# A helical minibinder against a bacterial antibiotic biosynthesis monooxygenase

The starting design is a 71-residue minibinder that lays two helices against its target, a bacterial antibiotic biosynthesis monooxygenase. All structures and binding changes described here are a model's predictions, not experimental observations.

Target sequence: MSQSTLFIKHKALPGKREEVRRVWETHLMPSIQERQVHDAYFYCYDDGDPNTIRVFQRYANGADAQAFMQGPAYEAYVAAVTPLLAHPPEIHAATVAWAKDKAAPVSETA

Starting design: MSEEEREEAREEARVESIKALIRALKRVIEVIEEYKANPSEEGKAEFLKQLEFALWFADLRASFLVSALNQ

The two are predicted to dock like this:
């Protein structure tokens, strides 16, 4: 069973990375915590660039990712975060080919 | 879930994707019209930034519509 992921990069204006995080906390984090469409969500500060945030998300299927990003919380996030970013977010979809943290299947019979 | 219920869900996704794209395109038009109404050198950088983001968002919403139509 393959899972859908999103790799996202935000490039904050100089000195604005914490502010970008606060906008995310206001507009997106409550929905992410409440909804059970994500089975992994990592909000990461880039170690090499103090203005870069990298987000990794994993979903059971891609339809849930689209529904989340078409919702009003995401629209509000985009509007609020735009003045803090150097350019629009980079979003790349990918399919999980292998993951260490997957539980082993219960059944092994042929 | 029945196949009928699954098809209804796909149709709802198509409808919502169309609505989302239309809103994004209206925002692009709004950005352009605001600058047209009050063009200035001081406002140019903000206009270009807002236009870049609005177009990006419209492109994102267009990709969701394409995906919904190919289900």
């Amino acid at each position: 069973m393959s899972q859908s992921t999103l790799f996202i990069k935000h490039k904050a204006l100089p000195g604005k990375r914490e502010e970008v995080r606060r906008v995310w906390e206001t507009h997106l984090m409550p929905s992410i915590q409440e909804r059970q469409v994500h089975d992994a969500y990592f909000y990461c500060y880039d170690d090499g660039d103090p203005n870069t945030i990298r987000v990794f998300q994993r979903y059971a299927n891609g339809a849930d990712a689209q529904a989340f990003m078409q919702g009003p919380a995401y629209e509000a996030y985009v509007a609020a975060v735009t003045p803090l970013l150097a350019h629009p977010p980079e979003i790349h979809a990918a399919t999980v080919a292998w993951a260490k943290d997957k539980a082993a299947p219960v059944s092994e019979t042929a | 879930m029945s196949e009928e219920e699954r098809e209804e869900a796909r149709e709802e996704a198509r409808v919502e994707s169309i609505k989302a794209l239309i809103r994004a395109l209206k925002r692009v038009i709004e950005v352009i019209e605001e600058y047209k109404a009050n063009p200035s050198e001081e406002g140019k950088a903000e206009f270009l930034k807002q236009l870049e983001f609005a177009l990006w968002f419209a492109d994102l919403r267009a990709s969701f519509l394409v995906s919904a139509l190919n289900q």

The binder's second helix supplies most of the interface. Its Lys49, Glu52, Phe53 and Trp56 line the target loop from Leu85 to Pro89, and its Leu60 rests on target Ile91 in a strand. Binder Phe57, Arg61, Phe64 and Ser67 face the target's helical surface between Gln66 and Val78. From the first helix, Ser17 hydrogen-bonds to target Gln70 and Arg23 pairs with target Glu75.

Each round edits the current lead, the best design so far.

## The helical surface and the neighboring loop

Round 1 makes the edit Arg61→Asp, which is expected to reduce affinity. The arginine lies against target Gln70 and forms a salt bridge with target Glu75. The variant cannot be placed reliably, so its contacts are unknown, but an acid near Glu75 probably meets charge repulsion.

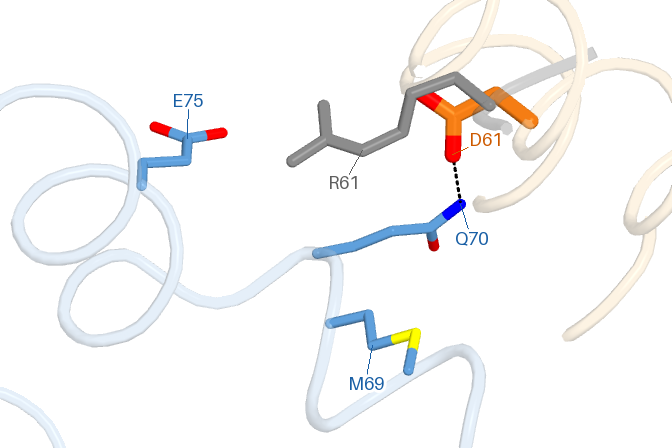
Arg61→Asp, with the old side chain in gray, the new one in orange, and target Met69, Gln70 and Glu75 in blue. Each close-up shows one of several predicted models, with close polar atoms joined by dashes; the description keeps to bonds found in a majority of the models.

Round 2 combines Glu52→Val with Phe53→Lys, and predicted binding is far weaker. In the lead, Glu52 touches target Pro88, while Phe53 nestles among target Thr82, Leu85, His87 and Pro88. The model finds no dependable arrangement for the variant. Burying a charge where a ring sat is plausibly costly, though this round cannot separate the two edits.

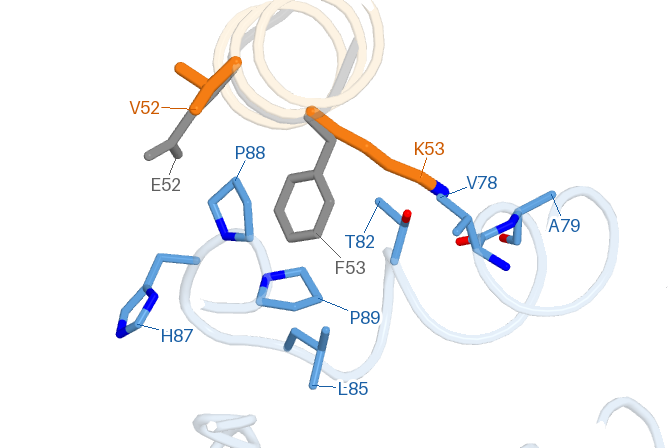
Glu52→Val and Phe53→Lys, overlaid on the lead's pose, near target Thr82, Leu85, His87 and Pro88.

In round 3, Lys49→His is expected to enhance affinity. Lysine hydrogen-bonds to the backbone of target Leu85. Histidine keeps that bond, adds another to the backbone of target Thr82 and packs against that residue, suggesting that a compact polar ring suits this junction of helix and loop. Elsewhere, binder Ala20 gains contact with target Gln70, and binder Phe64 loses its backbone hydrogen bond to target Gln66. The His49 design becomes the current lead.

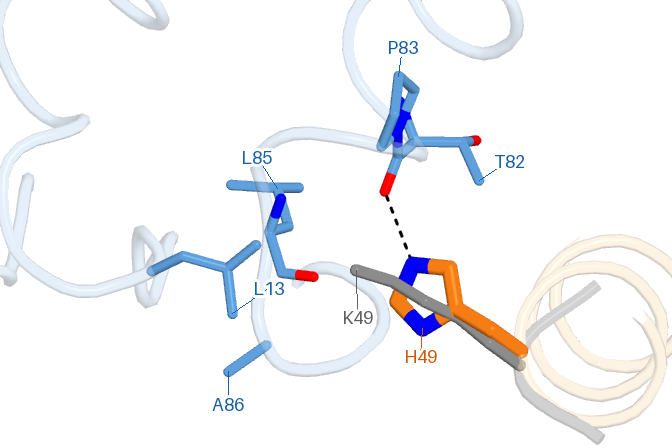
Lys49→His beside target Thr82, Pro83, Leu85 and Ala86.

## The middle of the second helix

Round 4 tries Phe53→Asn, and the variant is much less likely to bind, by the model. No trustworthy complex emerges. A small polar amide presumably cannot replace the broad nonpolar face that phenylalanine offers the target loop.

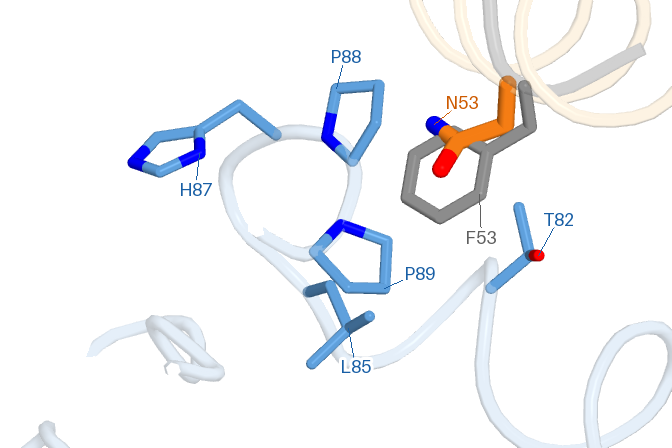
Phe53→Asn among target Thr82, Leu85, His87 and Pro88.

With Trp56→Leu in round 5, the design is predicted to bind far worse. Tryptophan spans target Val78, Pro88, Pro89 and Ile91 and hydrogen-bonds to the Pro89 backbone. Leucine reaches only the prolines, and its side chain has no hydrogen-bond donor. Binder Ser17 also loses its bond to target Gln70, and binder Leu60 leaves target Ile91. Both the indole's breadth and its polar nitrogen likely matter.

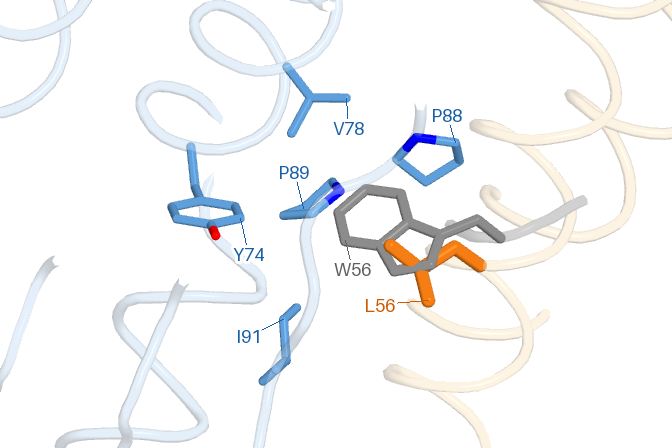
Trp56→Leu with target Val78, Pro88, Pro89 and Ile91.

Round 6 introduces Phe57→Leu, leaving predicted binding about the same. Phenylalanine covers target Tyr74, Glu75 and Val78, whereas leucine only grazes Tyr74. New contacts may compensate: binder Trp56 meets Tyr74, and binder Arg23 bonds to the backbone of target Gln70. The lead keeps Phe57.

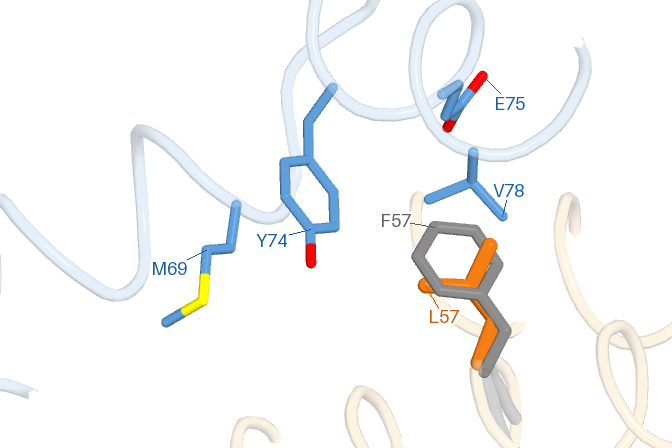
Phe57→Leu facing target Tyr74, Glu75 and Val78.

Round 7 tests Phe53→Val, which is expected to reduce affinity sharply. Valine still touches target Thr82 and Pro88 but falls short of Leu85 and His87. Being nonpolar is apparently not enough without the ring's reach.

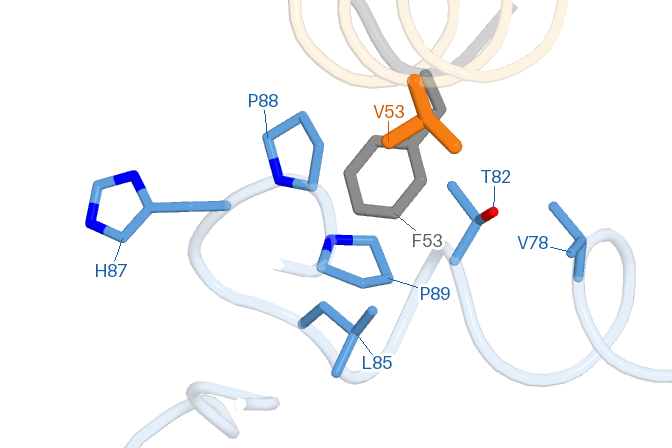
Phe53→Val near target Thr82, Leu85, His87 and Pro88.

## Around target Thr82 and Glu75

In round 8, Gln50→Tyr gives stronger predicted binding. Glutamine, on the second helix, only brushes target Thr82, while tyrosine packs against it, probably because a flat ring offers more surface. Binder His49 gives up its own packing on Thr82, and binder Ser67 loses its hydrogen bond to target Gln66. Tyr50 joins His49 in the current lead.

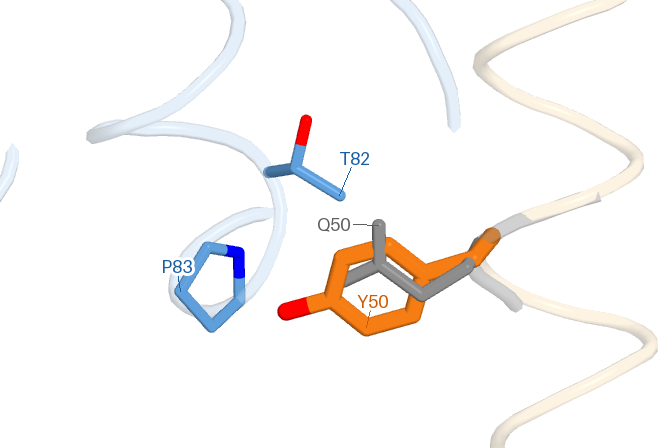
Gln50→Tyr beside target Thr82 and Pro83.

Round 9 makes Phe53→Tyr, and the design is predicted to bind much worse. Tyrosine retains all of phenylalanine's packing partners and adds a hydrogen bond to the backbone of target His87, while binder Ser67 regains its bond to target Gln66. These contacts do not explain the drop. The hydroxyl may crowd the site or be costly to remove from water.

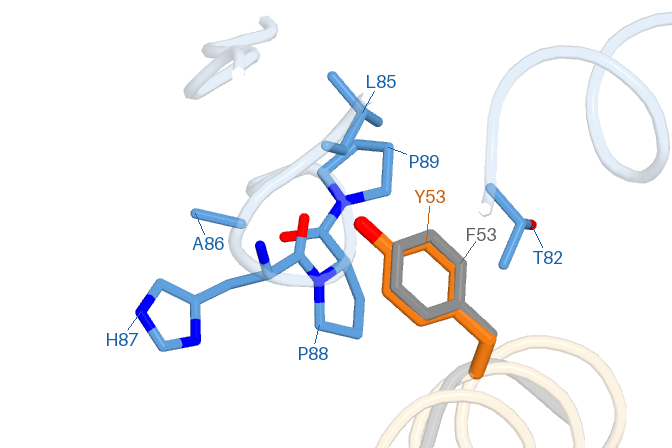
Phe53→Tyr among target Thr82, Leu85, His87 and Pro88.

Round 10 brings Arg23→Ser, with little change in expected affinity. The first helix loses its salt bridge to target Glu75, which serine scarcely reaches, and binder Ser67 recovers its bond to target Gln66. The bridge seems to contribute little, as is common where water competes for charges. Arg23 stays in the lead.

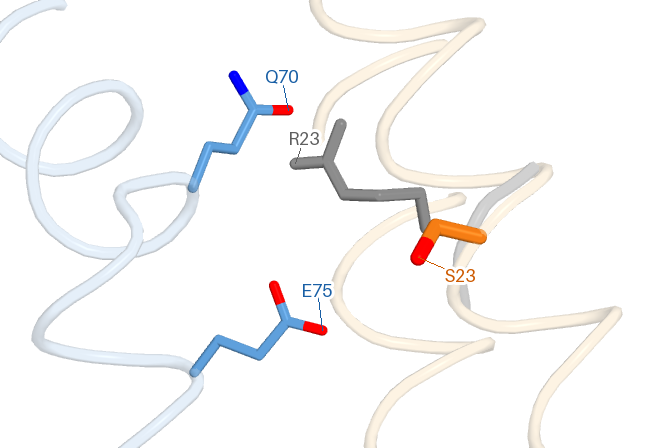
Arg23→Ser opposite target Gln70 and Glu75.

After His49→Phe in round 11, predicted binding is weaker. Histidine's hydrogen bond to the backbone of target Thr82 gives way to simple packing on that residue. A larger ring with no polar atoms may be a poorer match for this stretch of backbone.

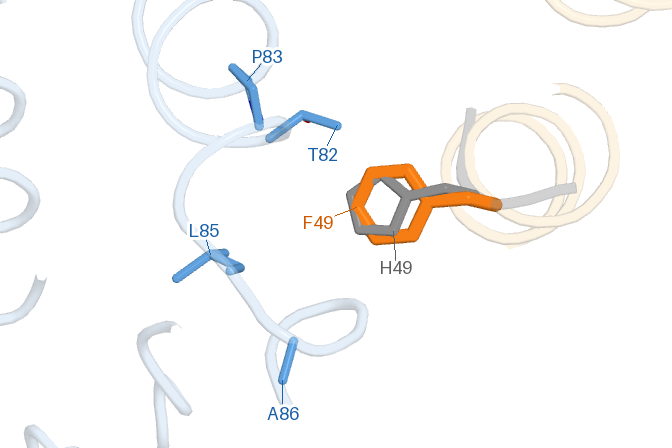
His49→Phe next to target Thr82, Pro83, Leu85 and Ala86.

Round 12 pairs Arg23→His with Phe53→Asp, and by the model the variant is far less likely to bind. The edits replace a salt-bridge partner of target Glu75 and the ring that fills the loop site, and the resulting pose is too uncertain to read. Earlier rounds point to Asp53 as the likelier cause, but neither edit is tested alone.

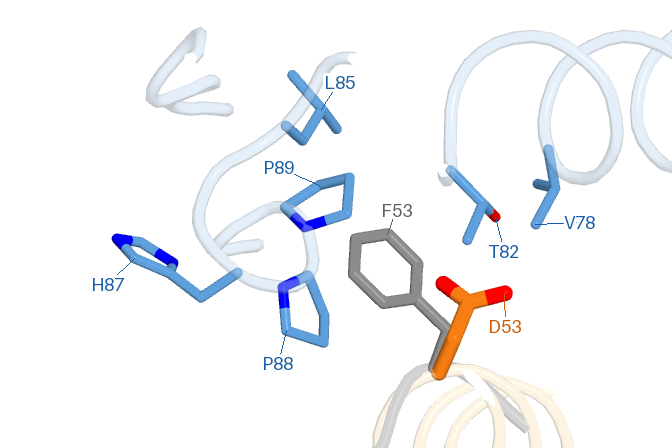
Phe53→Asp, overlaid on the lead's pose, with target Thr82, Leu85, His87 and Pro88.

Round 13 tries Phe57→Ala, and predicted binding is essentially unchanged. Alanine makes no lasting contact with the target, and binder Arg61 loses its salt bridge to target Glu75. As in round 6, binder Trp56 picks up target Tyr74, perhaps covering for the missing ring. The lead again keeps Phe57, but its contacts appear dispensable.

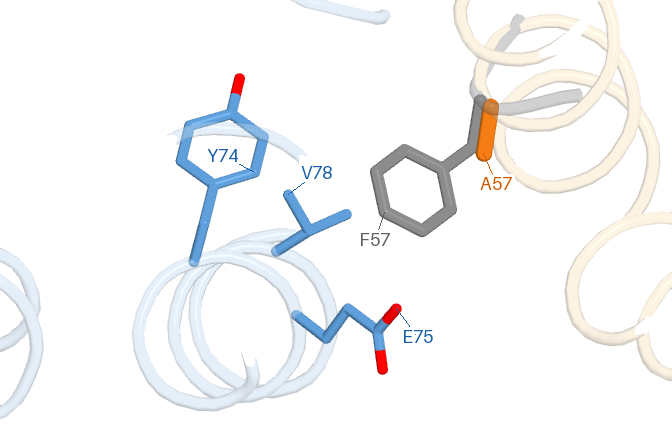
Phe57→Ala facing target Tyr74, Glu75 and Val78.

## The surface near target Gln70

Round 14 joins Arg61→Lys to Ser67→Phe, and the design is predicted to bind about as well as the lead. Lysine trades arginine's packing and its salt bridge with target Glu75 for hydrogen bonds to target Gln70 and the backbone of target Met69. Phe67 rests on target Gln66, which serine hardly reaches. The edits could each be neutral or could cancel, and neither is carried forward.

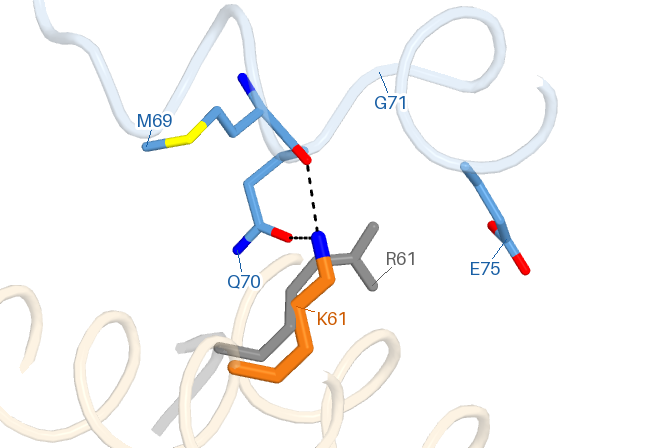
Arg61→Lys near target Met69, Gln70 and Glu75.

In round 15, Glu16→Arg and Arg61→Asn together are expected to enhance affinity. On the first helix, glutamate only skims target Gln70, whereas arginine hydrogen-bonds to it and lies along both it and target Ala67. Asn61 gives up the salt bridge to target Glu75 and keeps only a faint touch on Gln70. Binder Arg23 gains a bond to the Gln70 backbone, and binder His49 again packs against target Thr82. Arginine's length and polar tip plausibly suit position 16, but the credit belongs to the pair. Both edits enter the current lead.

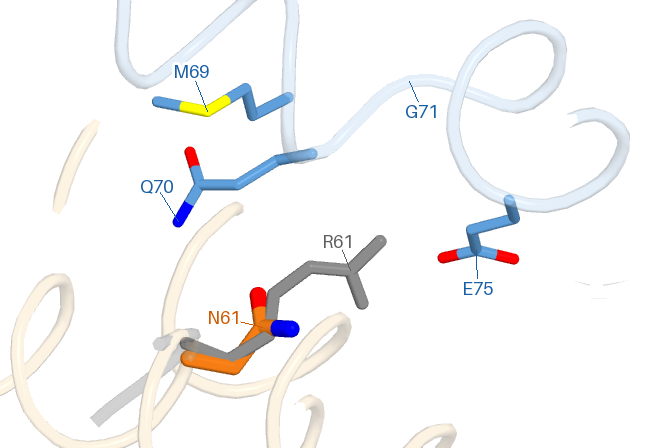
Arg61→Asn near target Met69, Gln70 and Glu75.

Round 16 tests Arg16→Phe, and the variant is predicted to bind worse. The ring still lies on target Gln70 but cannot hydrogen-bond to it and misses target Ala67. Binder Arg23 also loses its bond to the Gln70 backbone. This patch appears to reward polar contact as well as packing.

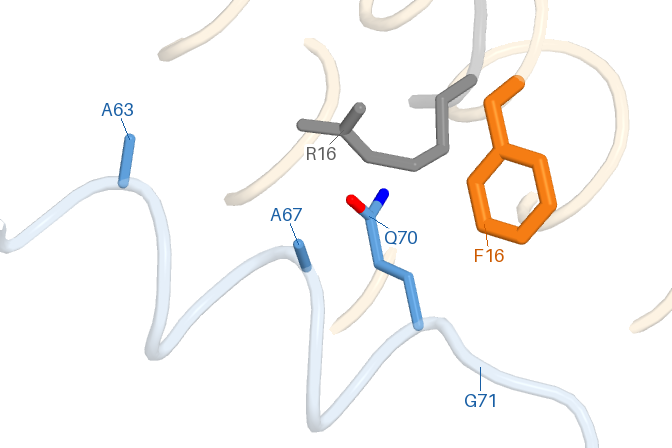
Arg16→Phe beside target Ala63, Ala67, Gln70 and Gly71.

## The entrance to the target loop

Round 17 makes His49→Tyr, and predicted binding is much weaker. Tyrosine preserves the hydrogen bonds to the backbones of target Thr82 and Leu85, keeps the packing on Thr82 and adds target Pro83. The contacts offer no explanation, though the phenylalanine result also hints that a six-membered ring fits poorly here.

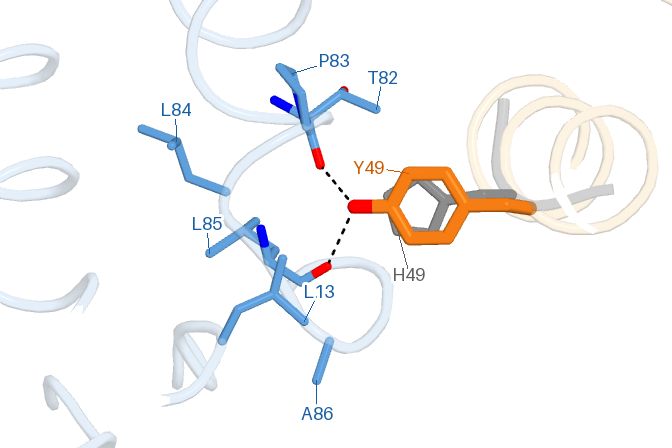
His49→Tyr with target Thr82, Pro83, Leu85 and Ala86.

## The whole interface

The best design overall comes from round 15. It carries Glu16→Arg, Lys49→His, Gln50→Tyr and Arg61→Asn, has a confidently modelled interface, and is predicted to bind far better than the start.

Final design: MSEEEREEAREEARVRSIKALIRALKRVIEVIEEYKANPSEEGKAEFLHYLEFALWFADLNASFLVSALNQ

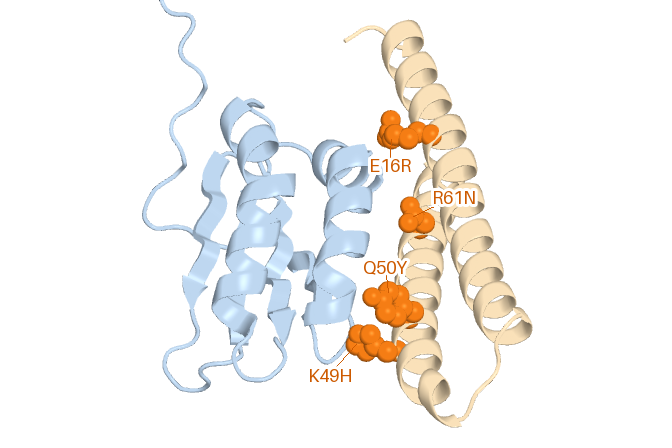
The final complex, with the target in pale blue, the binder in pale orange and the side chains that differ from the start as orange spheres.

The predictions favor a binder anchored on the target's Leu85 to Pro89 loop by phenylalanine at position 53 and tryptophan at 56. Beside these anchors they prefer a compact, hydrogen-bonding histidine at 49 and a tyrosine at 50 against target Thr82. Near target Gln70 they favor a long hydrogen-bond donor, arginine, at binder position 16, in combination with asparagine at 61. Binder position 57 tolerates smaller side chains, and neither salt bridge to target Glu75 appears individually essential.

On the binder, the predictions disfavor an acid at 61, phenylalanine at 16, larger rings at 49 and leucine at 56. Most consistently, they disfavor changing Phe53: every variant that replaces it, even with tyrosine, is predicted to bind far worse.